# Minibinder variants against a Blastococcus monooxygenase

The target is a monooxygenase from Blastococcus, possibly a single domain of it.

Target sequence: MPSFTLSLALRSSAPLDDDAVDRIRAAVRPDDPELRVWREPDRAVLHVATECTAVTLDAALDLGMDLADEVDEACPGRVFEVAAMGDEDSQVWRSGP

Starting binder: SYSYRITVSKGTVHVTVDGVSKEGTIDLDKVDEDPGENQVELLFENESVNVLFIISVSRVDENGDRYVRVVTKDYLDDSTEDRELRLR

Predicted starting complex, target first:
Amino acid sequence: MPSFTLSLALRSSAPLDDDAVDRIRAAVRPDDPELRVWREPDRAVLHVATECTAVTLDAALDLGMDLADEVDEACPGRVFEVAAMGDEDSQVWRSGP
Amino acid sequence: SYSYRITVSKGTVHVTVDGVSKEGTIDLDKVDEDPGENQVELLFENESVNVLFIISVSRVDENGDRYVRVVTKDYLDDSTEDRELRLR
């Protein structure tokens, strides 16, 4: 099955410090060694990325939306971007602020 | 506000904004520094939305992975977003 990078961005309701990022990383898919969680310097935006396999680009984006739901549960805020990036194609969903 | 979806596949760029779809093409093999020559400009304009998408091939890394730059100009709130999507 094809491989994809999944990524998302969440605008946090509260400023993100390093303890919050560590807590979110521990809560979201703790058994996924490819999962990465970080924040922007302004402490307003959380980023999460991982790797997956899926049959199609559309299926990969659906897996990204599932990840976004898990992240939203762990970090109060609003997910505004989900992307799936494959070898020959990419798809990104975004919403406004 | 609005949401959008961008799909890039084999040089076809497809953008959907609030159910309205537009598309264009870029040459994935033309990775140069002349942005006006190989880009897609897609404007979405109605009573609720006024946004321009500018999409081009921005670079190729050492592994041959191509990057697609997406610049979004929202004329209702005077904002610009600049984003890079990897095509592995």
């Amino acid at each position: 099955m094809p491989s994809f990078t999944l990524s998302l961005a969440l605008r946090s309701s509260a400023p993100l410090d390093d303890d919050a990022v560590d807590r979110i990383r521990a809560a979201v898919r703790p058994d996924d060694p490819e999962l990465r969680v970080w924040r922007e310097p302004d402490r307003a935006v959380l980023h999460v990325a991982t790797e997956c396999t899926a049959v199609t680009l559309d299926a990969a984006l659906d897996l990204g939306m599932d990840l976004a739901d898990e992240v939203d549960e762990a970090c109060p805020g609003r997910v505004f971007e989900v992307a799936a990036m494959g070898d020959e194609d990419s798809q990104v969903w975004r919403s406004g602020p | 506000s609005y949401s959008y979806r961008i799909t890039v596949s084999k040089g076809t760029v497809h953008v959907t904004v609030d159910g309205v779809s537009k598309e264009g093409t870029i040459d994935l093999d033309k990775v140069d520094e002349d942005p006006g020559e190989n880009q897609v400009e897609l404007l979405f304009e109605n009573e609720s939305v006024n946004v321009l998408f500018i999409i081009s091939v921005s670079r190729v890394d050492e592994n041959g992975d191509r990057y697609v730059r997406v610049v979004t100009k929202d004329y209702l709130d005077d904002s610009t977003e600049d984003r890079e999507l990897r095509l592995r």

All structures and binding changes described here are computed predictions, not laboratory measurements.

## The binder's first strand and its C-terminal tail

By prediction, the binder mutant Y4I/R5K appears neutral for binding, so the starting sequence remains the working design, the one that mutants are built on and compared with. Binder I4 keeps the backbone hydrogen bond to target R94 but gives up the tyrosine's side-chain hydrogen bond and packing. K5 rests against target Q91 without the arginine's hydrogen bond. These side-chain bonds seem dispensable, though new packing of binder Y2 on target G96 and P97 may compensate.

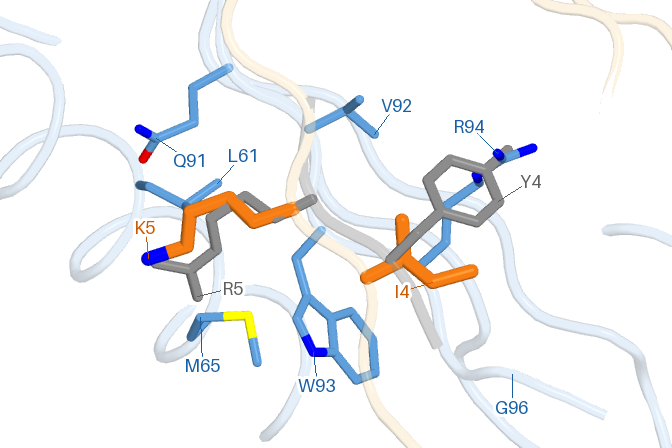
R5K and Y4I, with old side chains gray, new ones orange and target residues, including Q91, W93 and R94, blue. Throughout, dashed lines are the polar contacts of just the one model drawn; the text follows the consensus of the predictions, so the two can differ.

Against the working design, Y4E/L87H likely loses on predicted binding. Binder E4 still pairs with target R94, and H87 adds hydrogen bonds to target S90 and the E88 backbone, but binder R83 loses its salt bridge to target E81. Either swap could be responsible.

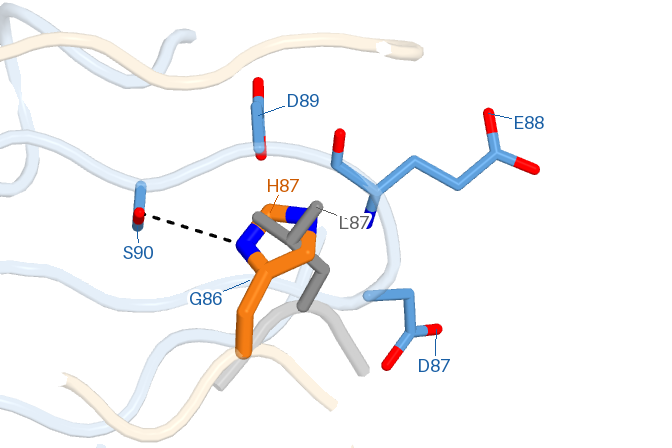
L87H beside target residues G86 to S90.

The binder with Y2G/Y4K is expected to bind less avidly than the working design. G2 loses the backbone hydrogen bond to target G96, and K4 keeps only its backbone link to target R94. Glycine may loosen the chain end, while lysine brings a positive charge near that arginine.

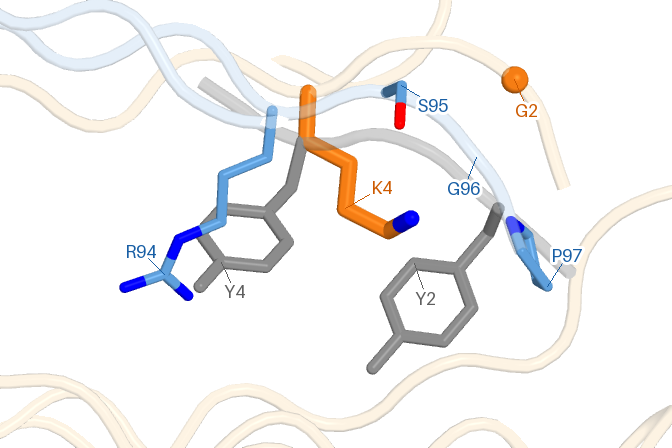
Y4K and Y2G with target R94, S95, G96 and P97.

In the modelling, I6T/R86K appears to compromise binding, and the binder can no longer be placed reliably. In the working design, I6 pairs with and packs against target V92, while R86 hydrogen-bonds to target T5 and S90. A polar threonine may suit the valine poorly, but its effect cannot be separated from the lysine's.

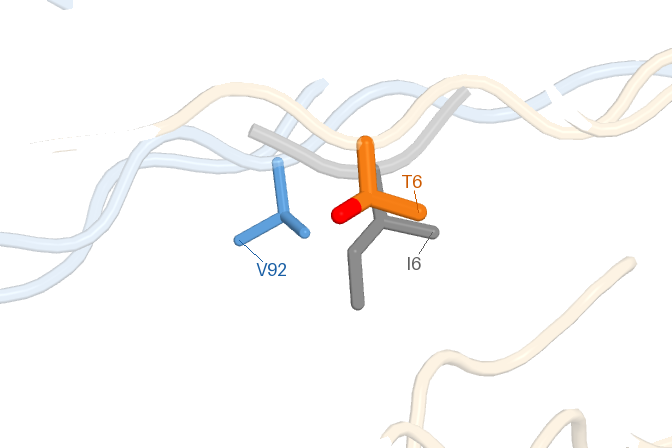
I6T next to target V92.

Y4Q/R88N likely trails the working design in predicted binding. Binder Q4 keeps the backbone pairing and packing with target R94 but not the side-chain hydrogen bond. In the tail, N88 trades salt bridges with target E51 and D87 for hydrogen bonds to T5 and the M85 backbone, and binder L87 slips off target S90. The cost could arise at either end.

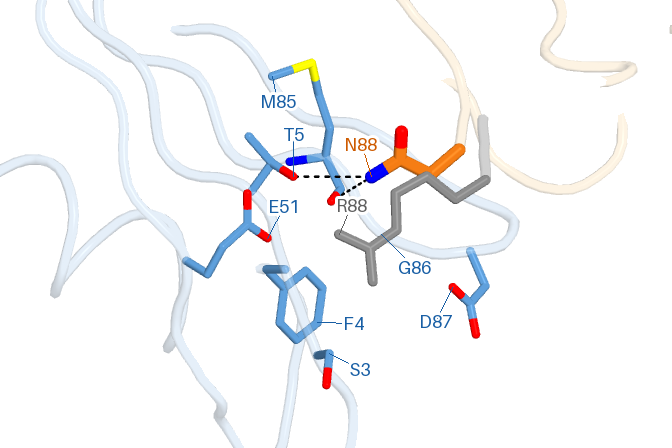
R88N among target T5, E51, M85, G86 and D87.

With R88K alone, the binder is predicted to bind about as avidly as the working design, which stays unchanged. Lysine keeps the salt bridge to target E51 and adds a hydrogen bond to T5, while the contacts with G86 and D87 go. A long, positive side chain may be all this position needs.

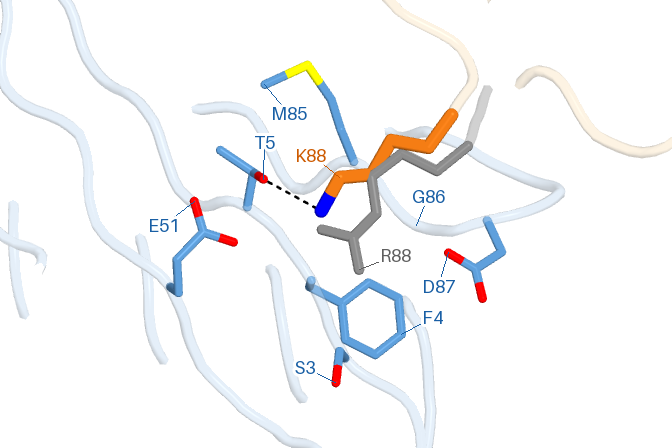
R88K with target T5, E51, G86 and D87.

By prediction, Y4R appears to compromise binding severely, leaving no dependable model of the complex. The original tyrosine lies against target R94 and hydrogen-bonds to it, whereas an arginine would plausibly repel it. This single swap shows that binder position 4 matters, and suggests that it contributes to the earlier losses with polar residues there.

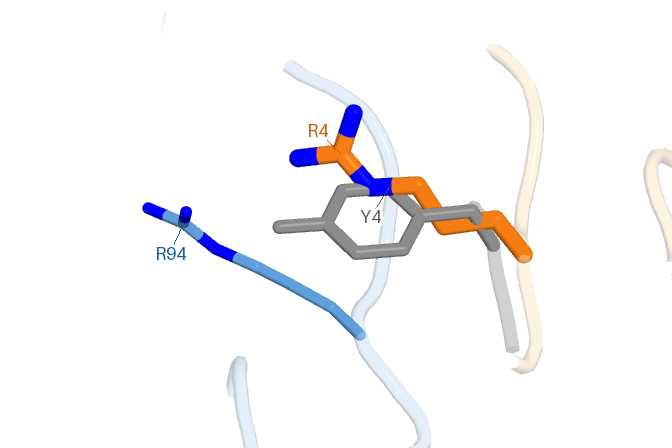
Y4R beside target R94.

Against the working design, S9N/L87I likely ties on predicted binding and is not kept. Binder N9 settles against target D89, which serine only grazes, while I87 gives up leucine's packing on D89 and merely brushes S90. Binder K10 gains a salt bridge to target E88, and binder R86 loses its bond to target T5. These shifts may cancel out.

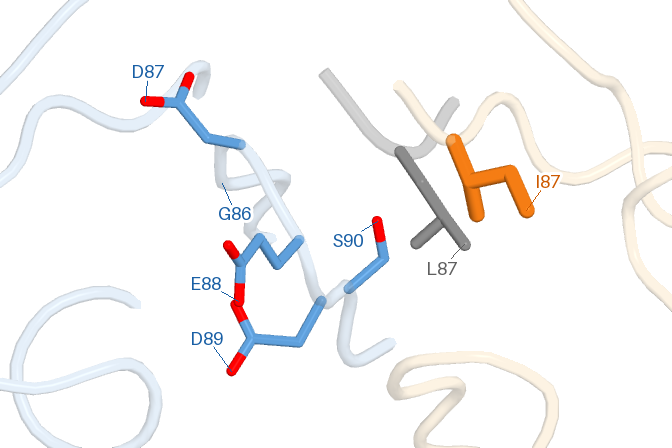
L87I near target E88, D89 and S90.

The binder with Y4K/R88A is expected to bind far less avidly than the working design, and its position on the target becomes uncertain. Lysine again replaces the tyrosine facing target R94, and alanine cannot form the tail's salt bridges to target E51 and D87. Weakening both ends together may explain the size of the drop.

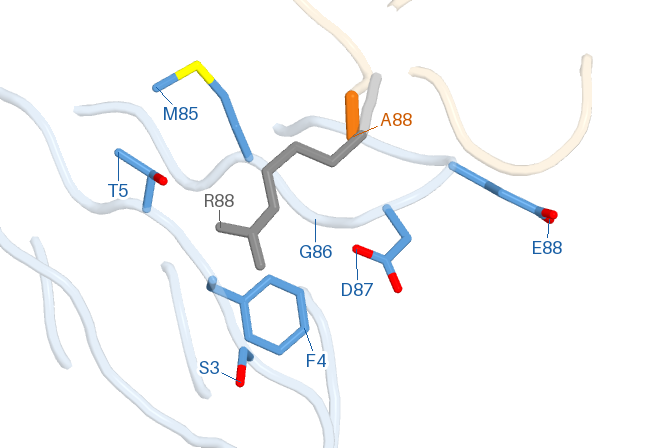
R88A with target S3, T5, M85 and D87.

In the modelling, S3R appears to weaken binding. Binder S3 fits against target W93 and S95, but arginine retains only W93. The backbone bonds from binder Y4 to target R94 and from binder I6 to target V92 also disappear, as does the bond from binder T7 to target Q91. The larger side chain seems to pry the paired strands apart.

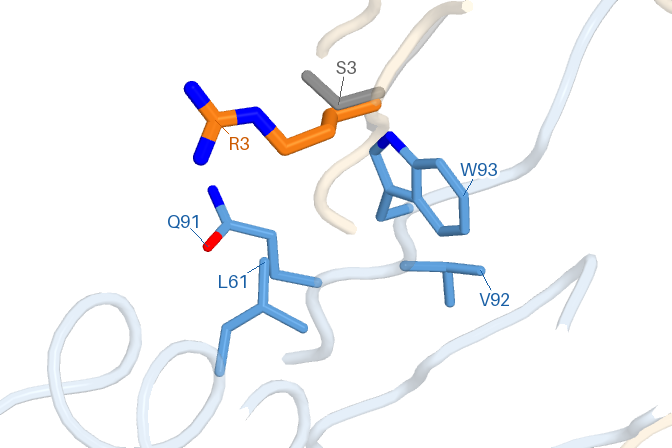
S3R, with the old binder laid onto the new pose, near target L61, Q91, V92 and W93.

I6N likely loses heavily to the working design on predicted binding, with no trustworthy placement of the binder. Isoleucine offers target V92 both backbone pairing and a nonpolar surface. Asparagine is polar and a poor strand former, so it probably undermines both, in line with the loss for the mutant containing I6T.

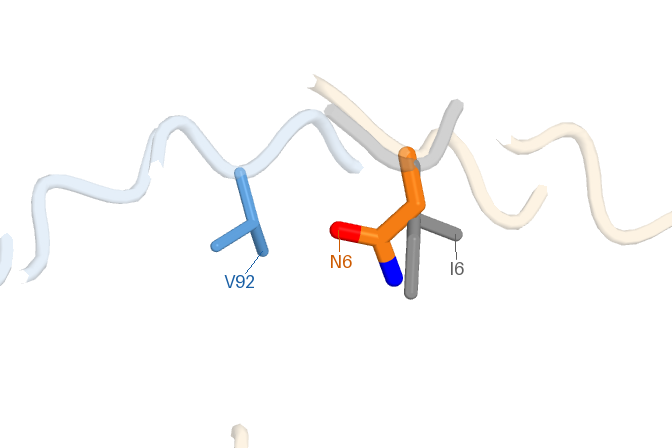
I6N next to target V92.

## The face around target V92 and R94

The binder with E81D is predicted to bind about as avidly as the working design, so the glutamate stays. The shorter acid on the binder's last strand still forms the salt bridge to target R94, suggesting that charge matters more than reach. Binder R88 gains contact with target M85, while binder R86 and L87 let go of target T5 and S90, respectively.

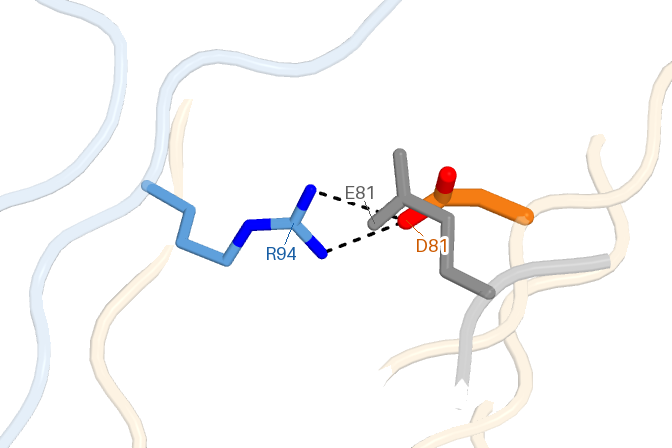
Binder swap E81D beside target R94.

By prediction, R83Y appears to boost binding greatly, and this mutant becomes the working design. Binder R83 forms a salt bridge with target E81 but also sits close to the positive target R94. Tyrosine gives up the bridge and packs against R94 instead. Replacing repulsion with an aromatic surface probably outweighs that loss, along with the lost contacts of binder R86 with target T5 and binder L87 with target D89.

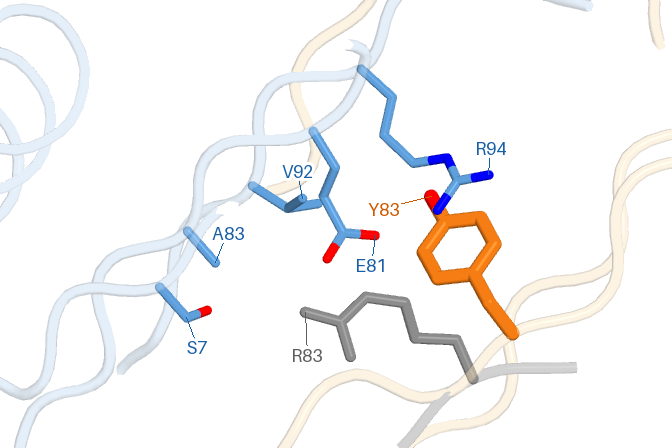
R83Y among target E81, A83, V92 and R94.

Against this working design, I6V/D32P likely wins on predicted binding, and both swaps are carried forward. Binder V6 keeps the pairing and packing with target V92, as suits a nonpolar, strand-favoring residue. Binder position 32 lies in a loop with no lasting target contact before or after. Binder L87 regains target D89, and binder R88 gains packing on target F4 and a backbone bond to G86. Proline might stiffen its loop, but neither swap can be credited alone.

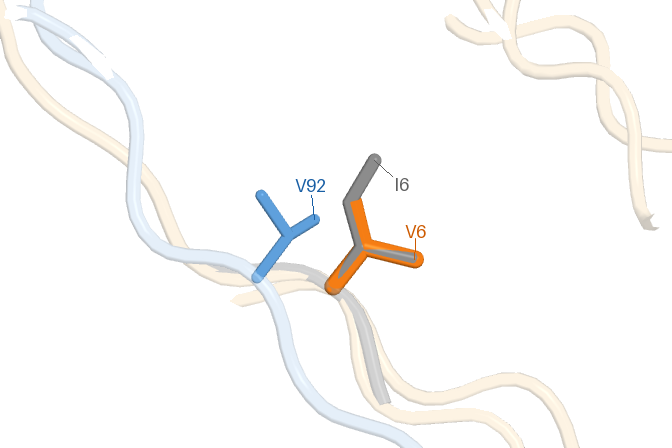
I6V against target V92.

## The binder's last strand and the target's G86 to E88 loop

The binder with E81W/R88T is expected to bind far less avidly than the working design. W81 lies against target R94 but cannot form the salt bridge. T88 holds only a backbone bond to target D87, where arginine reaches F4, T5, E51, M85 and G86. New contacts between binder K10 and target E88 do not make up the difference. Each swap removes a charge pair, so both are suspect.

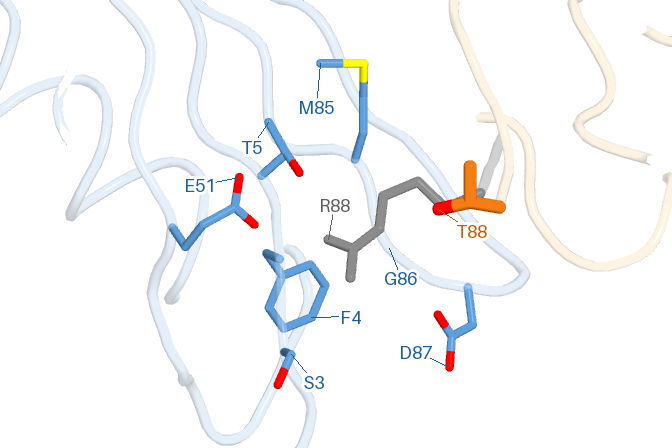
R88T with target F4, T5, E51, M85, G86 and D87.

In the modelling, D77S/L87V appears to improve binding, and both swaps join the working design. Their own contacts explain little: S77 only skims target P97, and V87 brushes target M85 and S90 where leucine packs against D89 and S90. The benefit may be indirect, since binder R5 gains a salt bridge to target D62, and binder D74 and R86 come to rest on target P97 and M85, respectively. Binder R88 meanwhile sheds contacts, including its bridge to target E51.

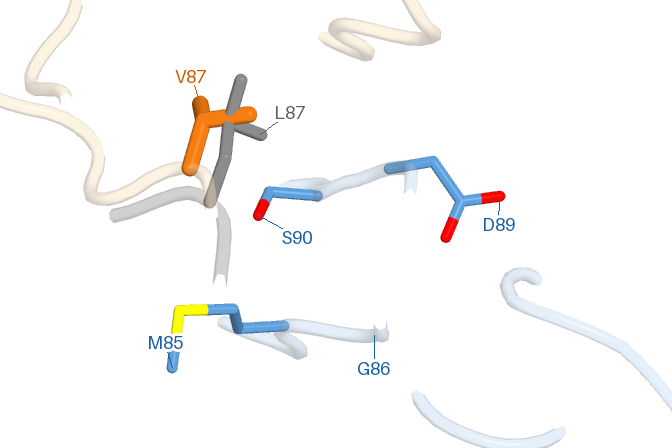
L87V near target M85, G86, D89 and S90.

Against the working design, K10S/R88K likely ties on predicted binding and is not adopted. Binder S10 loses the backbone bond to target E88, while K88 leaves target M85 and forms a salt bridge with D87. Binder R86 regains target T5, and binder R5 loses its bridge to target D62, so that bridge does not seem essential.

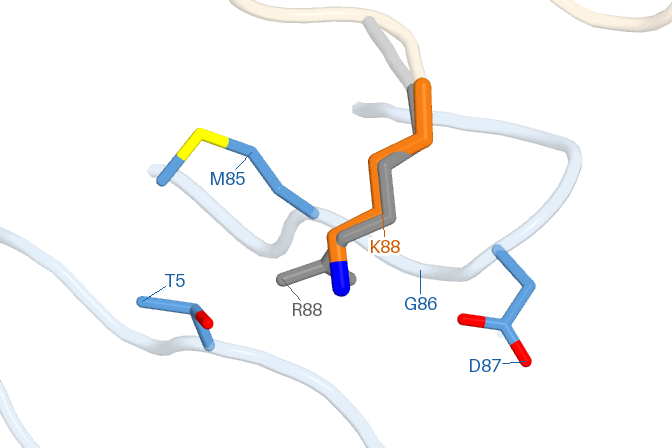
R88K beside target T5, M85, G86 and D87.

## The interface as a whole

The best design carries I6V/D32P/D77S/R83Y/L87V. It is predicted to bind far better than the start, and its interface is modelled with confidence.

Final binder: SYSYRVTVSKGTVHVTVDGVSKEGTIDLDKVPEDPGENQVELLFENESVNVLFIISVSRVDENGDRYVRVVTKDYLSDSTEDYELRVR

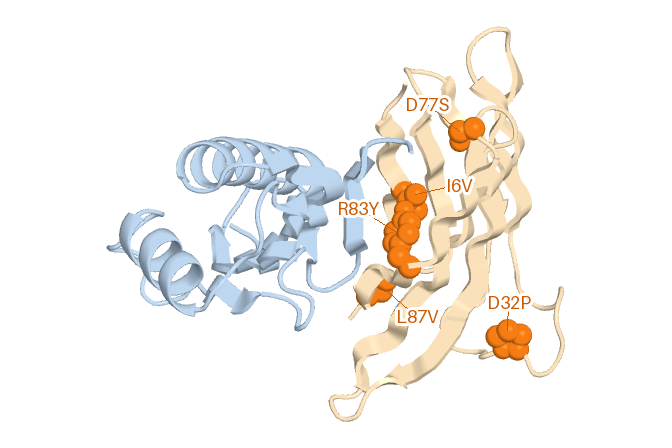
The final complex, with the target pale blue, the binder pale orange and side chains that differ from the start as orange spheres.

The predictions favor a binder whose positions 2, 4, 6 and 8 pair backbone to backbone with target G96, R94, V92 and S90. Binder position 6 does best with a nonpolar valine or isoleucine, and position 3 prefers a small serine to arginine. Position 4 favors tyrosine, with isoleucine tolerated in a double mutant. Every mutant with a charged or amide side chain there fares worse.

On the binder's last strand, the predictions favor tyrosine at 83 and an acid of either length at 81, both facing target R94. The tail is more forgiving: position 87 accepts leucine, isoleucine or valine, and 88 accepts arginine or lysine. Short, neutral residues at 88 occur only in losing double mutants, so the case against them is less direct. The clearest things to avoid are positive charge beside target R94, polar side chains against target V92, and bulk that disturbs the strand pairing.